User: The target is a WD40 repeat domain-containing protein from Planctomycetota, possibly a single domain of it: MAKGKLVQELKEPHSDTVFGLQFSPDSTQLASCAADKLVRVWDVESGREIRKFEGHTHHVLDVAWKPDGKQLVSAGADNVLKVWDMASGEQVRTIPAHSKQVTSLRFQGTSVNVVSCGGDAQVKMFNVDNGGNVRNFPNQGDFQYSVSLPKDGSLVAAGGQDSVIRIWGTNDGQLKKQITPPGPPVTAQAKAN

The starting nanobody is: EVQLLESGGGLVQPGGSLRLSCAASGRSISLYDMAWFRQAPGKERELVSEIWLRGITYYADSVKGRFTISRDNSKNTLYLQMNSLKPEDTAVYYCNADRVYGGERYNYWGQGTLVTVSS

Co-folded model of the target and the binder:
């Protein structure tokens, strides 16, 4: 098949840049987040808006479904994670997760733990049901743009401005591997601060 | 270390324009999230606009559509183009550079430049 087929087009999208998308665990819904400070949820089949979540005070940079499909977590450039409830349509919690923009988040397997990273170079794990900081992943690096975990949730990988990919064990927080770019370190100018 | 020096403030009539400059020395501004803040008399300092490392911009609702943030890495200078100025824009405007690297936070402020909008 040479080209993908357009299946659906959402009619009343965000009014500014969309930064993140994720399908719900059962694939029937799509969550989106954007520069208009909104988290929105769409029915995939109909293309209709199901929910619009307001509360962030800056760009919303990422969104993820809790594994049970009943709640969402969003990452804001306002330095927080917010937890949203699909049934009530209300914000459940604000987690003061980072000291700069929160750029990426992913759940650990099917647990209630989310790993986030951000512009403060931090990589952290939070229990979204109580807001508790479960673990930090030590990082002497730079601005982090993305975090990822394998399906079994055993490792945390993060990458960012210094082009280094770091991998920690999720349950012990220990750095397991560091993948560096070839040649001189890209952060040499930053060390002169 | 980064030193930041704002210029371009002054007295302007409502509806007028000004361009603020923030000249940086010591390190390249390309390493930092850059921002303009302002503080009006009797008010808290508020974020006006940002430009991040990757070029993503942000504008406070009160200035969106009227102000434009930009940077020129070759001149190591941050700009704020302010159009359609209103009396409510009267404030001291501050340049900010912010980065976390190597476990340390590097946050620098200029001394500010006064913008007065009055008829």
């Amino acid at each position: 098949m040479a080209k993908g087929k357009l299946v659906q087009e959402l009619k009343e999208p965000h009014s500014d840049t969309v930064f993140g998308l994720q399908f719900s665990p059962d694939s029937t819904q799509l969550a989106s987040c954007a520069a208009d400070k909104l988290v929105r949820v769409w029915d995939v089949e109909s293309g209709r808006e199901i929910r619009k979540f307001e509360g962030h005070t800056h760009h919303v940079l990422d969104v993820a479904w809790k594994p049970d499909g009943k709640q969402l977590v969003s990452a804001g450039a306002d330095n927080v994670l917010k937890v949203w409830d699909m049934a009530s349509g209300e914000q459940v919690r604000t987690i003061p997760a980072h000291s700069k923009q929160v750029t990426s988040l992913r759940f650990q397997g099917t647990s209630v733990n989310v790993v986030s990273c951000g512009g403060d170079a931090q990589v952290k794990m939070f229990n979204v049901d109580n807001g508790g900081n479960v673990r930090n992943f030590p990082n002497q690096g730079d601005f982090q743009y993305s975090v990822s975990l394998p399906k079994d949730g055993s490792l945390v990988a993060a990458g960012g401005q210094d082009s280094v990919i770091r991998i920690w064990g999720t349950n012990d927080g220990q750095l397991k591997k560091q993948i560096t770019p070839p040649g001189p370190p890209v952060t040499a100018q930053a060390k002169a601060n | 270390e980064v030193q930041l020096l704002e210029s371009g403030g002054g007295l302007v009539q409502p509806g007028g324009s000004l361009r603020l400059s923030c000249a940086a020395s010591g390190r390249s501004i390309s390493l930092y999230d850059m921002a303009w803040f302002r503080q009006a008399p009797g008010k808290e300092r508020e974020l006006v606009s940002e430009i991040w490392l990757r070029g993503i911009t942000y504008y406070a609702d009160s200035v969106k559509g009227r102000f434009t943030i930009s940077r020129d890495n070759s001149k190591n200078t941050l700009y704020l183009q302010m159009n359609s100025l209103k009396p409510e824009d009267t404030a001291v405007y501050y340049c900010n550079a912010d980065r976390v690297y190597g476990g340390e936070r590097y946050n620098y402020w200029g001394q500010g430049t006064l913008v007065t909008v009055s008829s």

How does it sit?

Reply: All structures and binding effects here are predictions, not experimental findings. Numbering runs sequentially along each chain, without an antibody scheme.

In the binder's CDR2, Trp52 lies against target His58, His59, Leu61, Ala77 and Gln101. Binder Asp33 and Asp98 form salt bridges with target Lys100, and CDR3 follows the target's Gln140 to Asp142 loop. From the framework, Asp61 and Lys64 pair with target Lys37 and Asp16, respectively. This is the initial working design, and each mutant is compared with the working design of the moment.

User: What do the binder mutations p.Val100Leu and p.Tyr101Ser do to affinity?

Reply: They are predicted to reduce it sharply. Binder Val100 rests against target Asp120 and binder Tyr101 against target Asp142, but the mutant has no reliable pose. Leucine may crowd its site, or serine may offer too little surface.

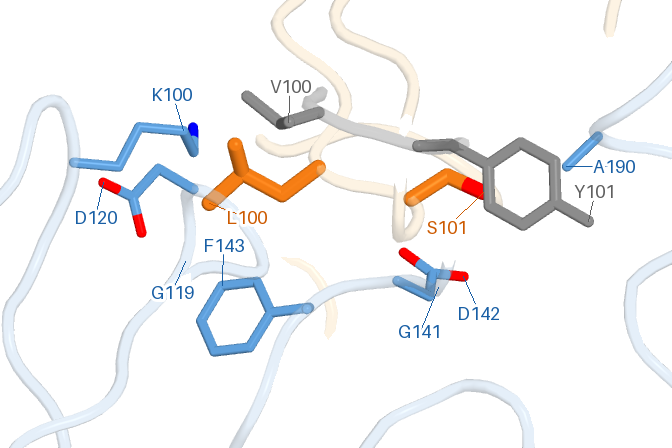
Mutations p.Val100Leu and p.Tyr101Ser are overlaid on the earlier pose near target Asp120 and Asp142, with old side chains gray, new ones orange and target residues blue. The close-ups each come from a single predicted structure, whose polar contacts are dashed; some don't hold up in repeat predictions, and the text doesn't count them.

User: Evaluate the effect of p.Trp52Met with p.Tyr106Trp.

Reply: Predicted affinity decreases greatly. Binder Trp52 covers the target patch around Leu61, and binder Tyr106 touches target Asn193. Flexible methionine may replace a flat ring poorly, though the mutant's placement is too uncertain to tell.

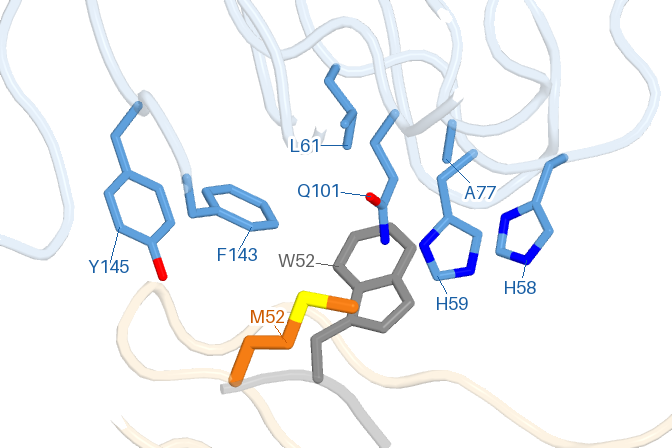
Mutation p.Trp52Met is shown with target His58, His59, Leu61 and Gln101.

User: Which direction does affinity move with p.Ser28Gly and p.Glu50Asp?

Reply: Downward, in the model. Binder position 28 has no steady contact either way, and binder Asp50 keeps glutamate's hydrogen bond to target His58. The contacts do not explain the drop.

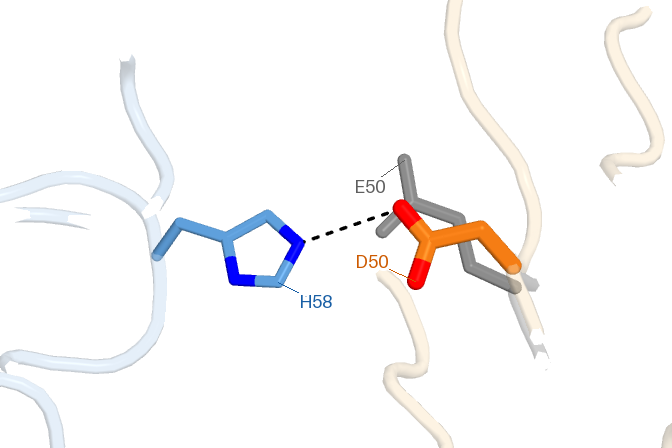
Mutation p.Glu50Asp appears beside target His58.

User: What do p.Arg99Phe and p.Tyr106Asn do to affinity?

Reply: They reduce computed affinity severely. Phenylalanine cannot replace the salt bridge from binder Arg99 to target Asp142, and asparagine removes the ring lying against target Asn193. Either loss could matter, and no dependable pose emerges.

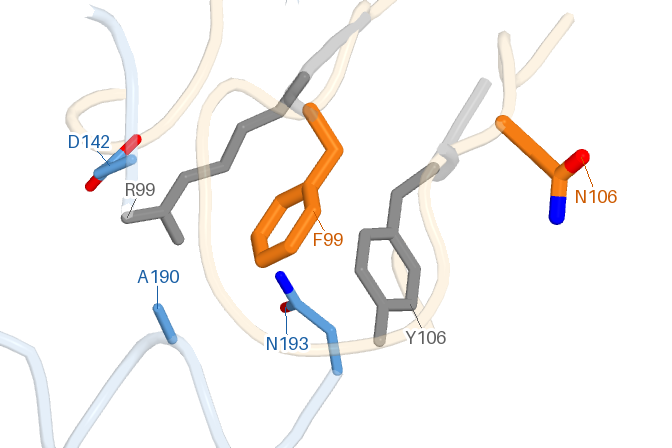
Mutations p.Arg99Phe and p.Tyr106Asn are overlaid on the earlier pose near target Asp142 and Asn193.

User: Evaluate p.Tyr32Ser with p.Leu53Tyr.

Reply: Expected affinity decreases steeply. Binder Tyr32 hydrogen-bonds to target Asn193, while binder Leu53 meets target Phe143 and Gln161. The mutant cannot be placed with confidence, but serine may be too short or tyrosine too bulky.

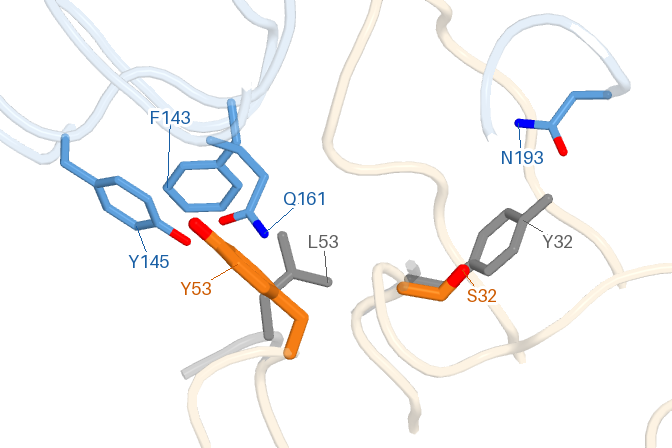
Mutations p.Leu53Tyr and p.Tyr32Ser are overlaid on the earlier pose near target Phe143, Gln161 and Asn193.

User: Which way does affinity move with p.Leu53Gly and p.Tyr101Val?

Reply: Upward, by prediction, and this mutant becomes the working design. Binder Gly53 gives up leucine's packing and only grazes target Tyr145, while binder Val101 still meets target Asp142. Binder Trp52 gains target Phe143 but loses His58, His59 and Ala77. Smaller side chains may let the loops settle more comfortably, though neither mutation can be credited alone.

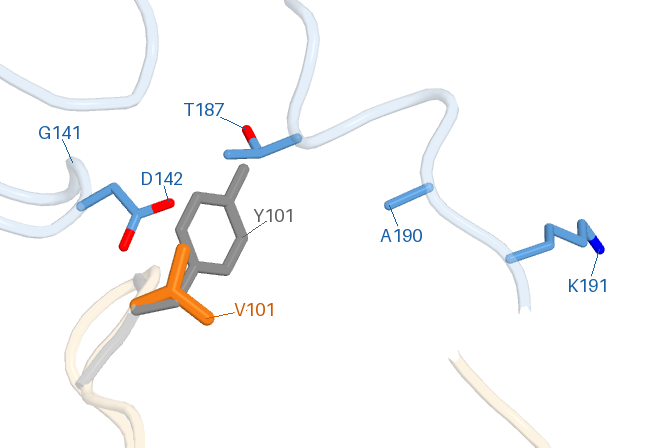
Mutation p.Tyr101Val is shown with target Gly141, Asp142 and Ala190.

User: What do p.Met34Thr and p.Trp52Phe do to affinity?

Reply: They raise predicted affinity, and both join the working design. Binder Phe52 keeps target Leu61 and Gln101, leaves Phe143, and recovers His58, His59 and Ala77. Binder Asp33 gains packing against target Phe143, and binder Arg54 meets target Tyr145 as in the starting design. The smaller ring may fit better. Binder position 34 has no steady contact before or after, but could contribute indirectly.

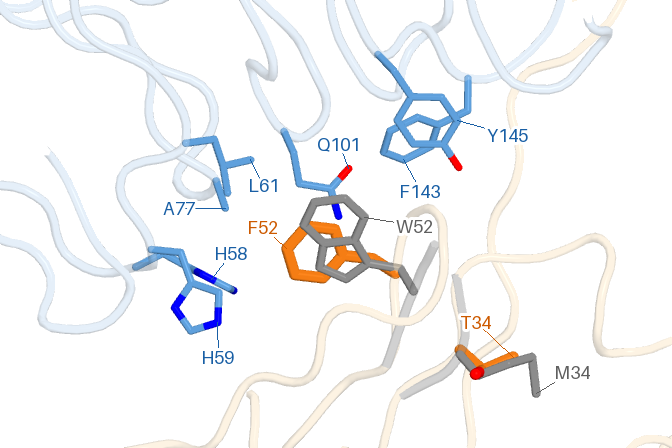
Mutations p.Trp52Phe and p.Met34Thr appear with target His58, His59, Leu61 and Gln101.

User: Evaluate p.Val101Leu with p.Gly103Phe.

Reply: Modelled affinity decreases greatly. Binder Val101 sits against target Asp142, and binder Gly103 just brushes target Gln140. Added bulk or the loss of glycine's backbone freedom may disturb CDR3, though there is no trustworthy pose to confirm it.

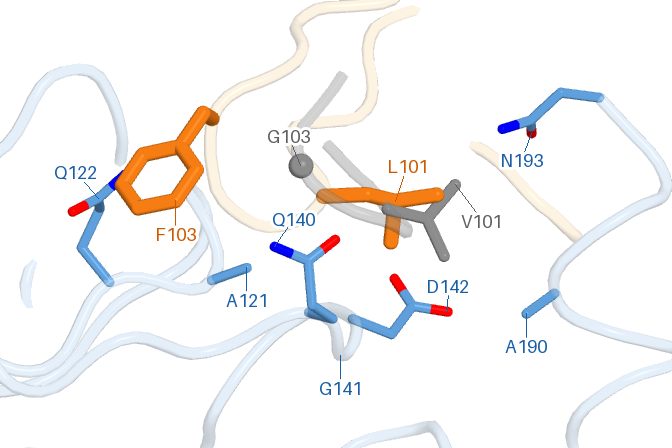
Mutations p.Val101Leu and p.Gly103Phe are overlaid on the earlier pose near target Gln140 and Asp142.

User: Where does affinity go with p.Asp33Asn and p.Tyr58Pro?

Reply: Far downward in the prediction, with no settled pose. Asparagine removes the charge that binder Asp33 offers target Lys100. Proline removes the binder ring lying against target His58 and His59, and may also distort the backbone.

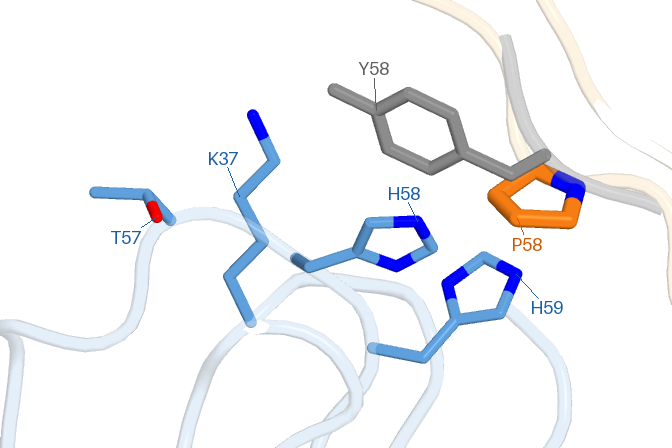
Mutation p.Tyr58Pro is overlaid on the earlier pose near target His58 and His59.

User: What do p.Asp98His and p.Arg105Pro do to affinity?

Reply: They are expected to reduce it sharply. Binder Asp98 holds target Lys100 through a salt bridge, packing and a backbone hydrogen bond, and binder Arg105 lies against that lysine despite their like charges. The mutant's placement is uncertain, perhaps because the acid is gone or proline bends CDR3.

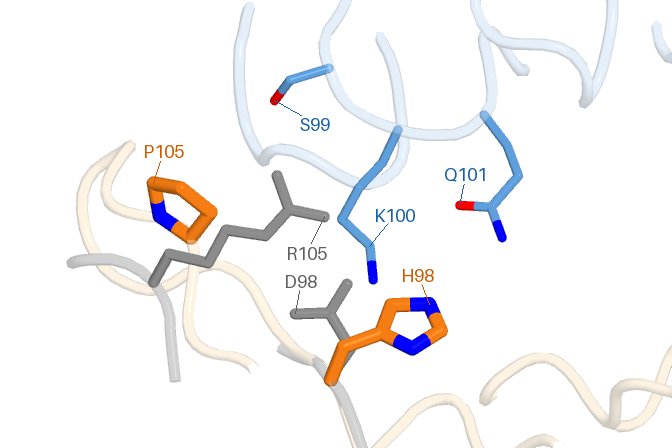
Mutations p.Asp98His and p.Arg105Pro are overlaid on the earlier pose near target Ser99, Lys100 and Gln101.

User: Evaluate p.Asp98Glu with p.Gly102Ala.

Reply: Predicted affinity decreases. Binder Glu98 keeps the salt bridge to target Lys100 but loses the packing and backbone hydrogen bond, so charge alone may not suffice. Binder Ala102 retains the backbone bonds to target Gln140 and Gly141. Elsewhere, binder Arg105 leaves target Lys100 to hydrogen-bond with Ser99, and binder Arg27 stops resting against target Asn193.

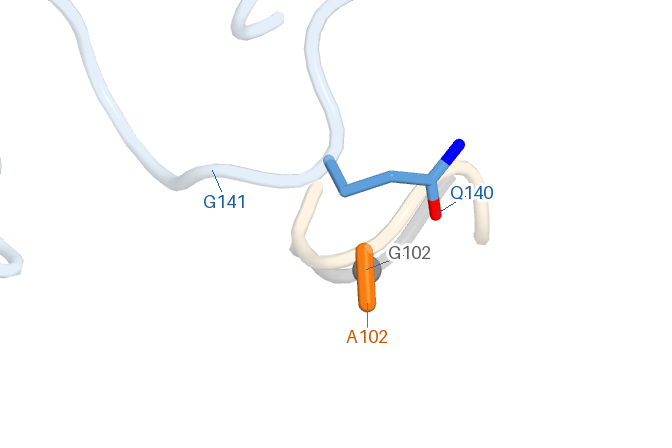
Mutation p.Gly102Ala appears beside target Gln140 and Gly141.

User: Which direction does affinity move with p.Phe52Leu and p.Val101Arg?

Reply: Steeply downward, as computed, and the pose is unresolved. Leucine removes the ring covering the target's Leu61 patch. Arginine could in principle pair with target Asp142, but may be too long for the space valine occupies.

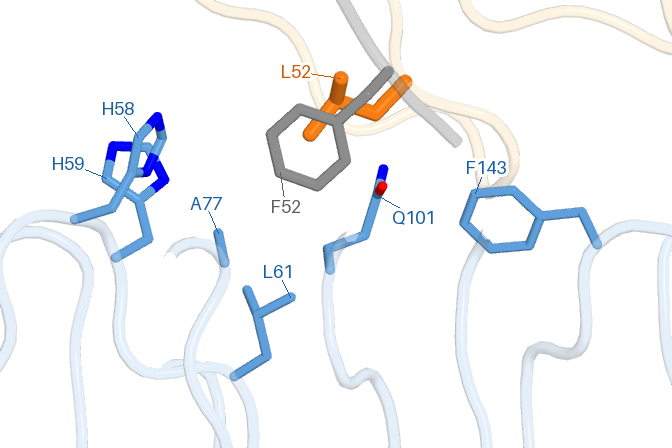
Mutation p.Phe52Leu is shown with target His58, His59, Leu61 and Ala77.

User: What do p.Gly53Phe and p.Tyr106Ser do to affinity?

Reply: They reduce modelled affinity greatly. Where glycine only skims the surface, binder Phe53 presses against target Leu61, Thr103, Phe143 and Tyr145. However, binder Phe52 loses target Leu61, and binder positions 27 and 106 lose their packing with target Asn193. The new ring may compete with its neighbour, so added contact need not mean a better fit.

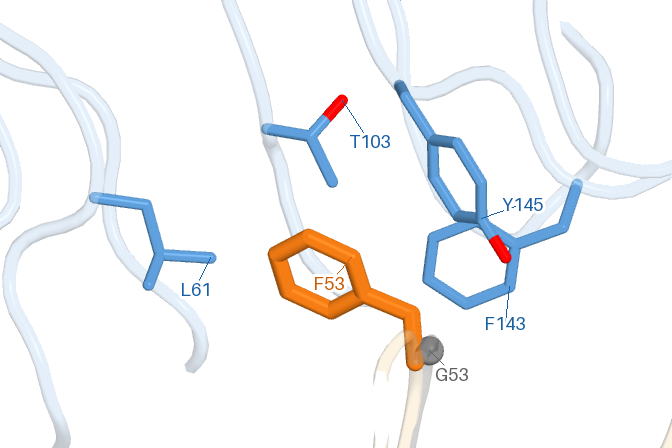
Mutation p.Gly53Phe is shown with target Leu61, Thr103, Phe143 and Tyr145.

User: Evaluate p.Thr57Leu with p.Arg105His.

Reply: Computed affinity decreases. Binder Leu57 preserves the backbone hydrogen bond to target His59. Binder His105 has no steady contact, and binder Arg27 loses its packing with target Asn193. Arginine's packing against target Lys100 may be worth more than the repulsion costs.

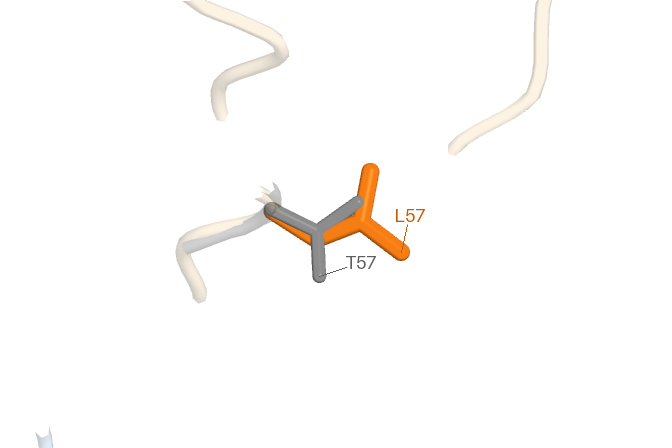
Mutation p.Thr57Leu is shown with no target residue close enough to draw.

User: Which way does affinity move with p.Glu50Arg and p.Val101Thr?

Reply: Far downward, by prediction, without a reliable pose. Binder Glu50 hydrogen-bonds to target His58, and arginine reverses its charge while adding length. Threonine preserves valine's shape beside target Asp142 but adds polarity. The reversal looks more disruptive, though the effects cannot be separated.

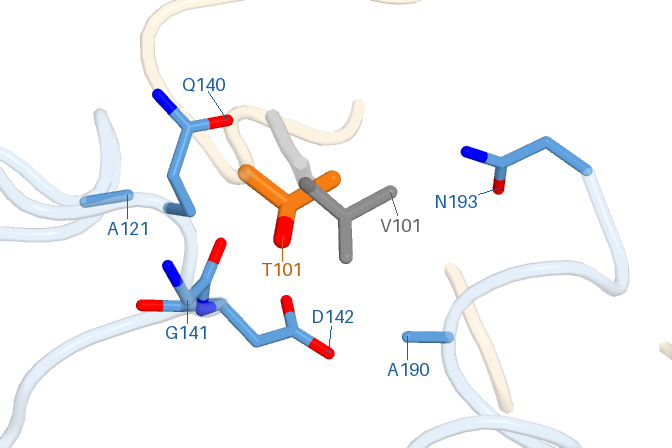
Mutation p.Val101Thr is overlaid on the earlier pose near target Gly141 and Asp142.

User: What do p.Gly53Glu and p.Val100Gln do to affinity?

Reply: They reduce expected affinity severely, leaving the placement in doubt. Glutamate would bring a charge beside target Phe143 and Tyr145, and glutamine replaces a compact valine lying against target Asp120 and Ala121. Both may be too long and polar.

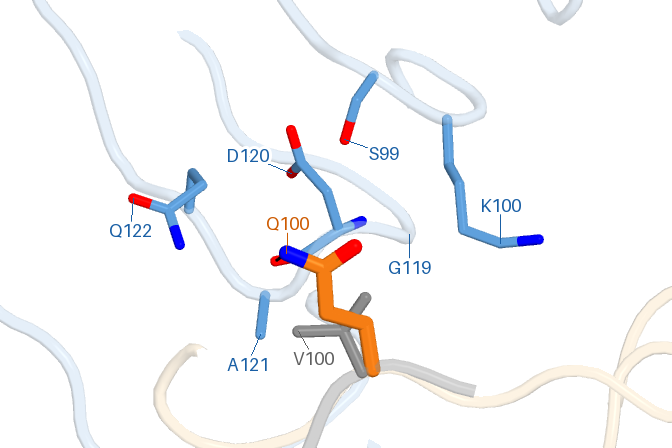
Mutation p.Val100Gln appears with target Lys100, Asp120 and Ala121.

User: Which design comes out best overall?

Reply: The working design carrying p.Met34Thr, p.Trp52Phe, p.Leu53Gly and p.Tyr101Val. It is predicted to bind far better than the start, and its interface is modelled with confidence.

Its sequence is: EVQLLESGGGLVQPGGSLRLSCAASGRSISLYDTAWFRQAPGKERELVSEIFGRGITYYADSVKGRFTISRDNSKNTLYLQMNSLKPEDTAVYYCNADRVVGGERYNYWGQGTLVTVSS

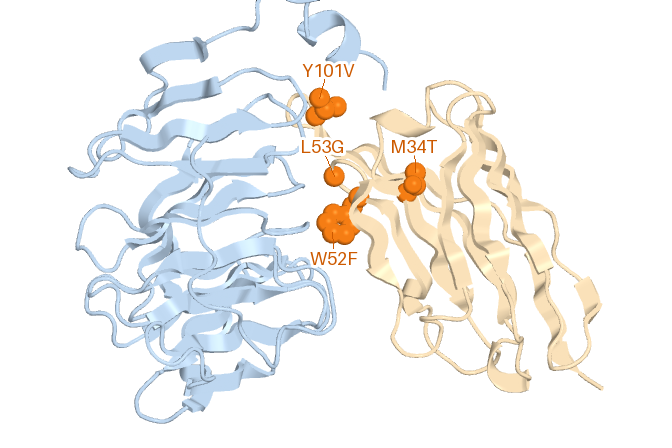
The whole final complex shows the target in pale blue, the binder in pale orange and side chains differing from the start as orange spheres.

User: What does this target want from a binder?

Reply: Every mutation comes paired with another, so preferences at single positions are inferences. The predictions favor an aromatic ring at binder position 52, preferably phenylalanine with glycine at 53, over the target patch around Leu61. Binder Glu50 and Tyr58 engage the adjoining histidine loop.

They also favor complementary charges: binder Asp33 and Asp98 at target Lys100, and binder Arg99 at target Asp142. The framework salt bridges persist but are never varied. In CDR3, compact valines suit positions 100 and 101, the Gly102 backbone bonds to target Gln140 and Gly141, and binder Arg105 lies along target Lys100. Binder Arg27, Tyr32 and Tyr106 gather around target Asn193.

In the binder, the predictions argue against removing the rings at 32, 52, 58 or 106, neutralizing or reversing the acids at 33, 50 or 98, introducing proline at contact positions, and placing larger side chains at 53 or from 100 to 103.